The SCP2 domain-containing protein from a Gemmatimonadota bacterium posed a problem of mixed chemistry: a greasy helical patch of leucine, methionine and valine, bordered by charged side chains and exposed backbone. A binder had to cover the patch without leaving those polar groups stripped of water and unpaired.

Target sequence: MLQVLSLRGLLEAIAPELTERLRKAKQATGEIGLRVRGETVGLAWDGERLTVGEGKGDWVEIGQDGVMKMVLGLVPVEQVVEGEREDVAMLRAAFPVQGTATGVWG

Starting minibinder, 93 residues: SRRLHMKYLKDILNILERYLPDKSVYYMLKNGLEILLRRNPDMMEDVRQFVQRVLDTLSKVESKREYDRAIDDLFNAIMKLIIDMAEEKRRNQ

Backbone model:
């Protein structure tokens, strides 16, 4: 039986890599929630470790296709975050664009 | 494992076949993935390029409802693949 994967499970699995990116970026401490299809998961950065939790504070909305793009590093986070959120610096540092120039396939 | 990665990639292709109206577009994606896997030793980069192409192709579907349904069906398979690749990377360090 196939189980629906939770956003929290995804973020917990990649949290070690996110921690290393935030450390290298010397990212300022902070918290932000990610809301996807009504599920909110919190990311809390204390300067040394990223913790995944319930997301009880401020949050940004992202579509499921946006999560795929963000986690894989296909586009800048600003392109997939919905709404009026102006400063997503922690998310930008945690989810940089990766790989070669995109869009050259084809 | 590589066998599990290939299973998730096959799941993704099966979902695409259902949502892409033109079989030639489906075979283009399938053949492109096979070429990437032969040429590129970094499987995570192969996955990035494949998923980017999948999402670009689906964005041209005229029906938002069909697009949203396809994304819904794909989400779990793609996330499972990413999780498994991340866990395998940690085991190998």
């Amino acid at each position: 039986m196939l189980q629906v994967l939770s956003l929290r499970g995804l973020l917990e699995a990649i949290a070690p890599e996110l921690t290393e990116r935030l450390r290298k970026a010397k990212q300022a401490t902070g918290e932000i929630g990610l809301r996807v299809r009504g599920e909110t998961v919190g990311l809390a950065w204390d300067g040394e470790r990223l913790t995944v939790g319930e997301g009880k504070g401020d949050w940004v909305e992202i579509g499921q296709d946006g999560v795929m793009k963000m986690v894989l590093g296909l586009v800048p986070v600003e392109q997939v975050v919905e709404g009026e959120r102006e400063d997503v610096a922690m998310l930008r540092a945690a989810f940089p664009v990766q790989g070669t120039a995109t869009g050259v396939w084809g | 494992s590589r066998r599990l990665h290939m299973k998730y990639l096959k799941d993704i292709l099966n979902i695409l076949e259902r949502y892409l109206p033109d079989k030639s577009v489906y075979y283009m994606l399938k053949n492109g993935l096979e070429i990437l896997l032969r040429r590129n030793p970094d499987m995570m980069e192969d996955v990035r390029q494949f998923v980017q192409r999948v999402l670009d192709t689906l964005s041209k579907v005229e029906s938002k409802r069909e697009y949203d349904r396809a994304i819904d069906d794909l989400f779990n398979a793609i996330m499972k693949l990413i999780i498994d690749m991340a866990e395998e990377k940690r085991r190998n360090q």

The binder met this site mainly through helices 3 and 4. All structures and outcomes here were computed, and none was tested at the bench.

## I71T/N76Q

With I71T/N76Q in helix 4, predicted binding went up. Binder Ile71 had lain against target Gln64 and Asp65, polar company for a hydrocarbon, whereas threonine stayed by Gln64 and hydrogen-bonded to target Arg37. Binder Gln76 kept the asparagine's bond to the backbone of target Leu5 and added packing against Val4 and Leu5. Either swap could have been responsible, and both were carried forward.

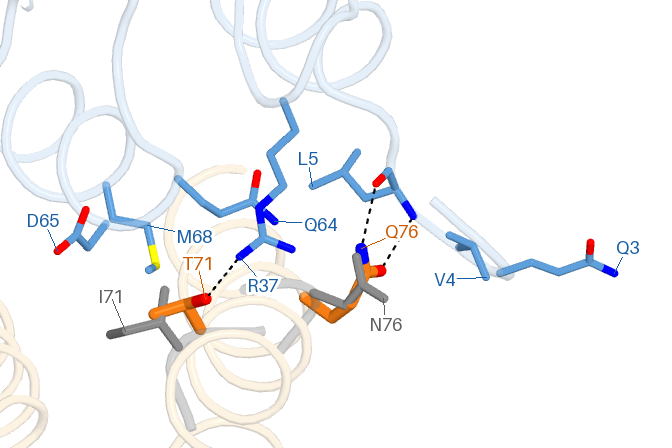
I71T/N76Q, with old side chains in gray, new ones in orange, and target residues, including Leu5, Arg37 and Gln64, in blue. These views use one predicted model apiece and draw its polar contacts as dashes; only those that persist from model to model count as bonds in the text.

## K80Q

The K80Q mutant was predicted to lose much of its affinity. Binder Lys80 had rested along target Leu5 and hydrogen-bonded to the backbone of Gln3. Glutamine lost that bond and only grazed Leu5, perhaps lacking the reach to hold this loop.

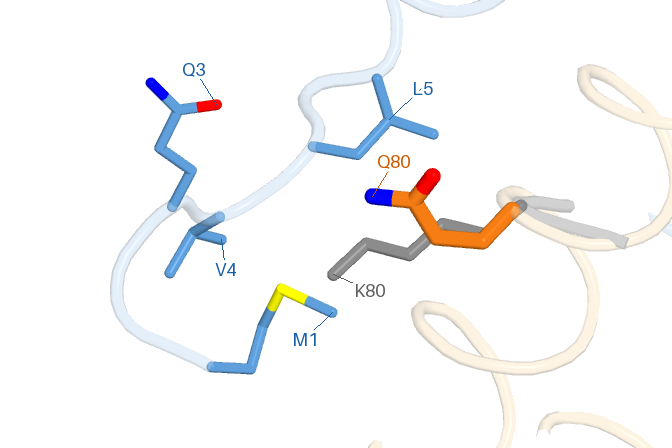
K80Q beside target Gln3, Val4 and Leu5.

## Y67F/I82R

Modelling suggested that Y67F/I82R left affinity far lower, and the binder could not be placed reliably. The first swap removed the hydroxyl of binder Tyr67, which had hydrogen-bonded to target Asp65. The second put a charge where binder Ile82 had touched target Leu72. Both were plausible costs, but they could not be separated.

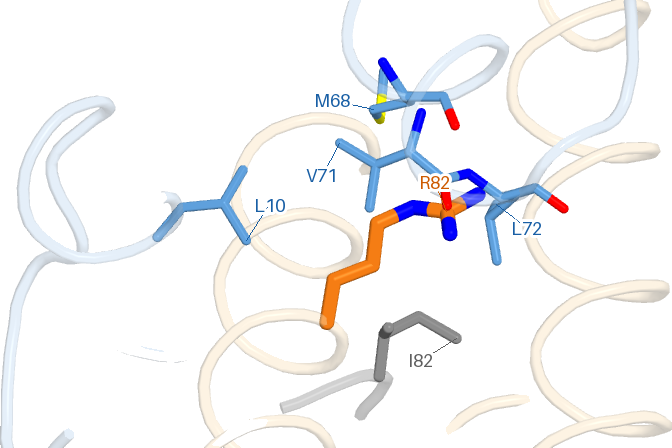
I82R laid onto the earlier pose, near target Leu10, Met68, Val71 and Leu72.

## V51Y

For V51Y, the computed verdict on binding was unfavorable. Binder Val51, in helix 3, had sat against target Leu72, and tyrosine reached Met68 as well. Contacts along helix 4 rearranged, however: new ones formed with target Gln3 and Ser6, while binder Phe75 left target Leu10 and binder Gln76 lost its bond to target Leu5. The larger ring may have nudged the binder out of its fit.

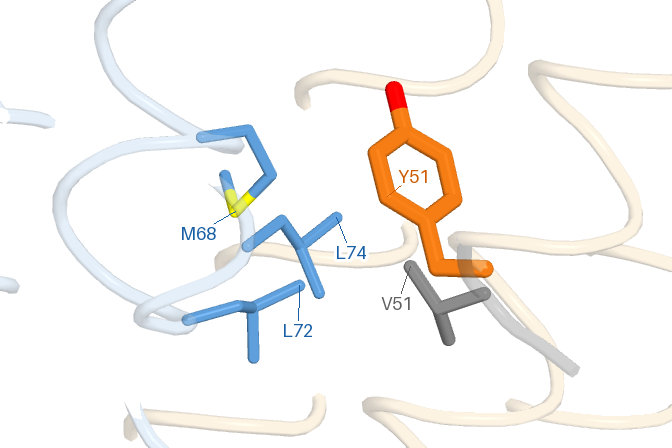
V51Y beside target Met68, Leu72 and Leu74.

## K80V

The predicted affinity of K80V was far below that of the best design so far. Valine at binder position 80 still touched target Leu5, but its side chain could not bond to the Gln3 backbone. Both replacements for lysine had lost that bond, suggesting that nonpolar contact alone was insufficient here.

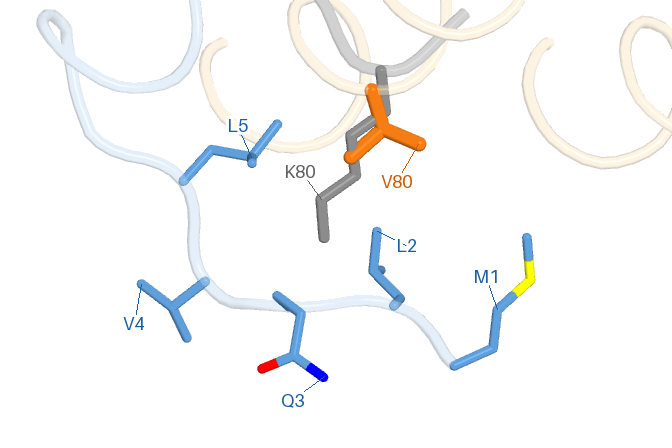
K80V beside target Met1 through Leu5.

## R48K/F75L

For predicted binding, R48K/F75L was very harmful, leaving no dependable model of the complex. Binder Arg48 had hydrogen-bonded to target Gln98 and the Leu72 backbone, a bridge that a broad guanidinium makes more easily than an amine. Binder Phe75 had nestled among target Leu5, Leu10, Gln64 and Met68, a space leucine would probably underfill. Either loss might have sufficed.

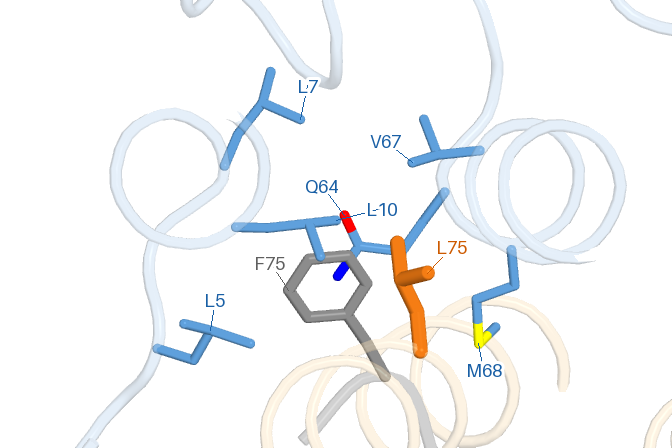
F75L laid onto the earlier pose, among target Leu5, Leu10, Gln64 and Met68.

## L55H

With L55H, predicted binding went down sharply, and the binder's placement became uncertain. Binder Leu55, in helix 3, had leaned on target Met68 and Lys69, both of which offer nonpolar stretches of side chain. A flat, polar imidazole presumably matched them poorly.

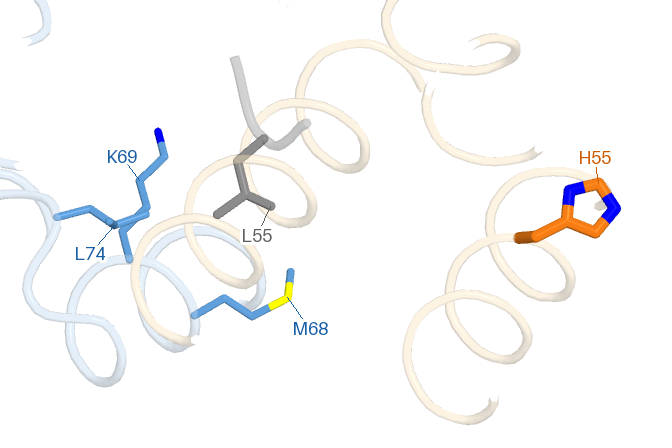
L55H laid onto the earlier pose, near target Met68, Lys69 and Leu74.

## L74K/M79Y

The L74K/M79Y mutant was predicted to lose a great deal of affinity, and no convincing complex emerged. Binder Leu74 had touched target Met68, while binder Met79 had threaded among target Leu10, Met68, Val71 and Leu72. A charge beside this greasy patch, a rigid ring replacing a flexible chain, or both could have spoiled the fit.

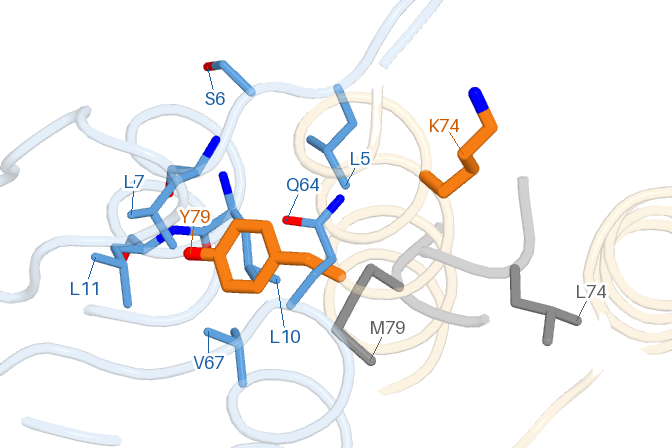
L74K/M79Y laid onto the earlier pose, near target Leu5, Leu7, Leu10 and Val67.

## I78F

Modelling suggested that I78F left affinity higher than before. Binder Ile78 had reached only target Met68, whereas phenylalanine spread across Met68, Val71 and Leu72. Nearby, binder Met79 picked up target Leu5 and Ser6, and binder Ile82 met target Leu10, though some other contacts lapsed. Fuller coverage of the hydrophobic patch was the likely benefit, and the swap was kept.

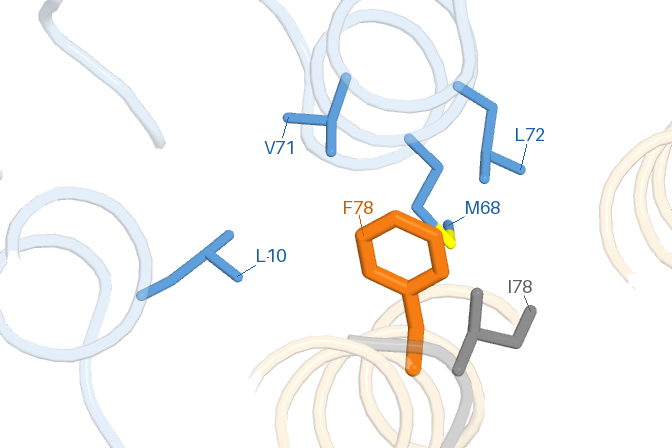
I78F among target Leu10, Met68, Val71 and Leu72.

## F78Y/R90K

The computed verdict on F78Y/R90K was strongly unfavorable. Binder Tyr78 preserved the ring's contacts and added a hydrogen bond to the backbone of target Met68. Binder Arg90 had bonded to the backbone of target Ala13, but lysine found no lasting partner. That loss, or the cost of burying a hydroxyl, might have explained the drop.

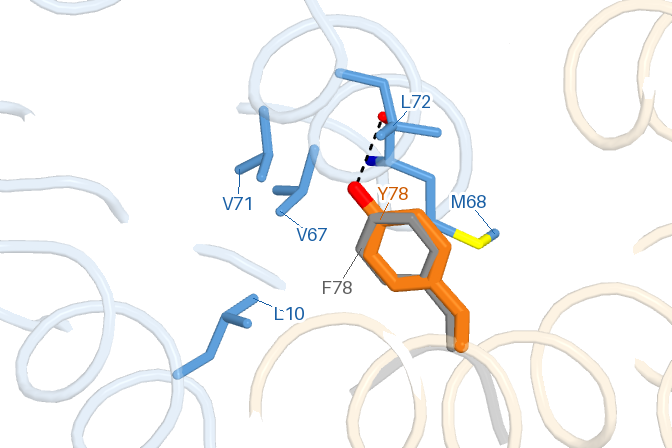
F78Y among target Leu10, Met68, Val71 and Leu72.

## D72E

The predicted affinity of D72E was about the same as that of the best design so far. Either acid at binder position 72 formed a salt bridge with target Arg37, whose flexible side chain presumably accommodated the extra length. Asp72 stayed.

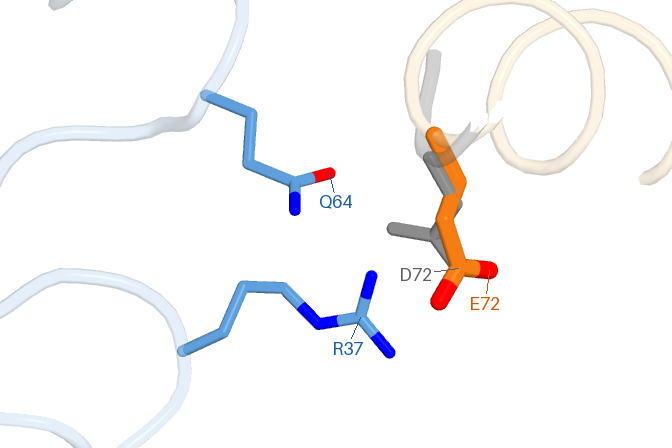
D72E beside target Arg37 and Gln64.

## R53I

For predicted binding, R53I was very harmful. Neither side chain held a steady target contact in this comparison, although binder Arg53 had touched target Trp105 in the starting design. Elsewhere, binder Phe78 lost target Val71 and Leu72, and binder Leu74 lost target Met68. The contacts did not explain how this helix 3 swap disturbed helix 4.

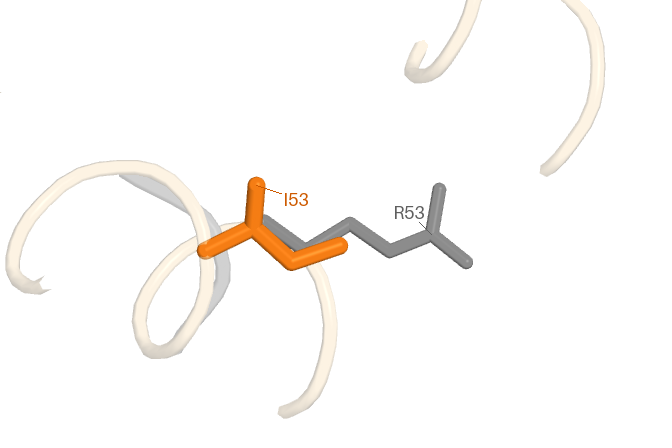
R53I, with no target residue close enough to be drawn.

## V47F/L55E

With V47F/L55E, predicted binding fell steeply, and no trustworthy arrangement was found. Binder Val47 had only brushed target Leu72, and phenylalanine added considerable bulk. Glutamate at binder position 55 might have paired with target Lys69, but it also put a charge by Met68 and near Asp65. The result echoed L55H, though neither swap could be blamed alone.

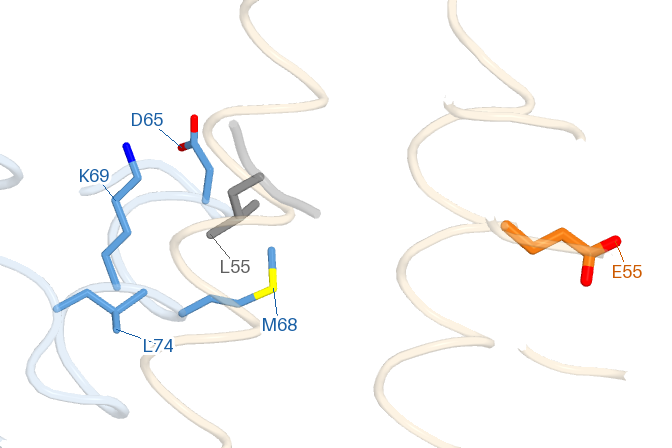
L55E laid onto the earlier pose, near target Asp65, Met68 and Lys69.

## E45Y/R48E

The E45Y/R48E mutant was predicted to lose affinity heavily, with its position on the target unresolved. Binder Glu45 had lain against target Gly99, where tyrosine would need more room. Glutamate at binder position 48 could not donate the hydrogen bonds that arginine had offered target Leu72 and Gln98. Both mutants lacking Arg48 fared badly, but each carried a second swap.

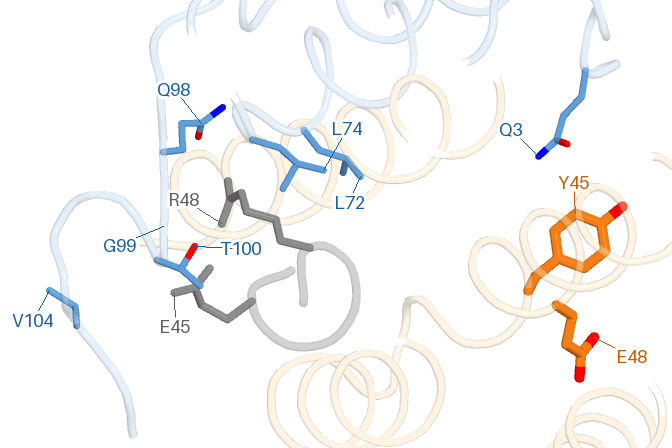
E45Y/R48E laid onto the earlier pose, near target Leu72, Gln98, Gly99 and Thr100.

## R90W

Modelling suggested that R90W left affinity far lower. The bond from binder Arg90 to the backbone of target Ala13 disappeared, tryptophan made no consistent contact, and the binder shifted. Arginine may have pinned this end of helix 4, although that bond had also lapsed in the favorable I71T/N76Q mutant, so it was probably not the whole story.

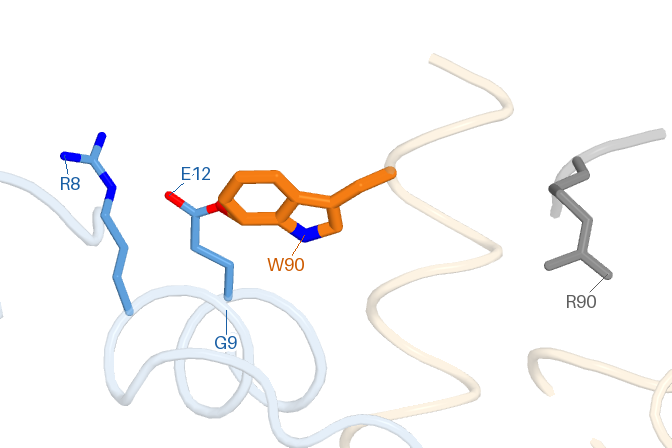
R90W, with the old binder laid onto the new pose, near target Arg8, Gly9 and Glu12.

## L81F

For predicted binding, L81F was beneficial, and it was kept. Neither residue at binder position 81 steadily touched the target. Binder Leu55 traded target Met68 for Asp65, binder Ile83 traded target Ala13 for Gly9, binder Ile82 gained target Val71, and binder Gln52 left target Leu74. The ring may have altered the binder's internal packing, but the contacts did not establish a cause.

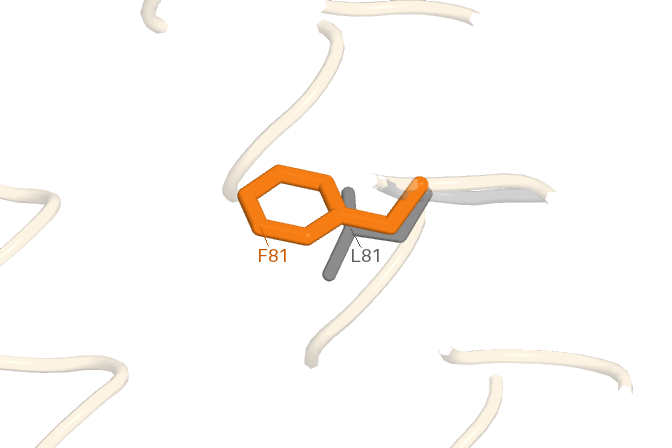
L81F, with no target residue close enough to be drawn.

## What this target asked of a binder

The best design overall carried I71T/N76Q/I78F/L81F and was predicted to bind far better than the start.

Final sequence: SRRLHMKYLKDILNILERYLPDKSVYYMLKNGLEILLRRNPDMMEDVRQFVQRVLDTLSKVESKREYDRATDDLFQAFMKFIIDMAEEKRRNQ

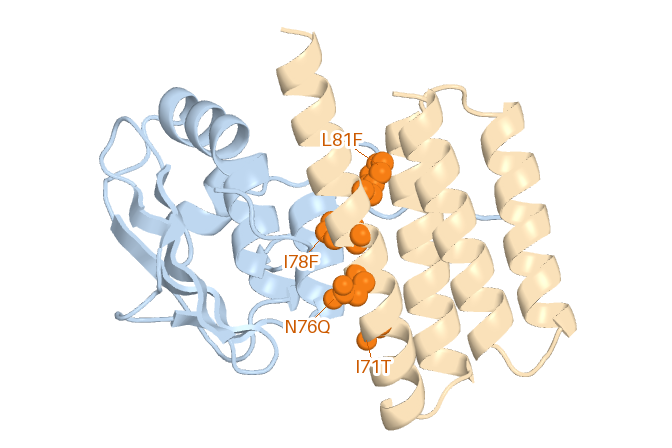
The final complex, with the target in pale blue, the binder in pale orange, and side chains that differ from the start as orange spheres.

The predictions favored a hydrophobic face on helix 4 covering target Leu10, Val67, Met68, Val71 and Leu72, with phenylalanines at binder positions 75 and 78, flexible Met79, and Ile82 and Ile83 alongside. Helix 3 did best with compact Val51 and nonpolar Leu55, and Phe81 seemed to help indirectly.

Around the rim, they favored polar partners: an acid at binder position 72 for target Arg37, binder Tyr67 for target Asp65, and long donors at binder positions 48, 80 and 90 for exposed target backbone. Binder Thr71 and Gln76 helped as a pair, although their hydrogen bonds, like that of Lys80, did not persist in the final model.

The predictions argued against shortening those donors, enlarging binder Val51, or bringing charged and polar groups onto the greasy patch, with the caveat that much of this evidence came from paired swaps. They also cautioned against treating a residue such as binder Arg53 as free to change merely because its target contact came and went.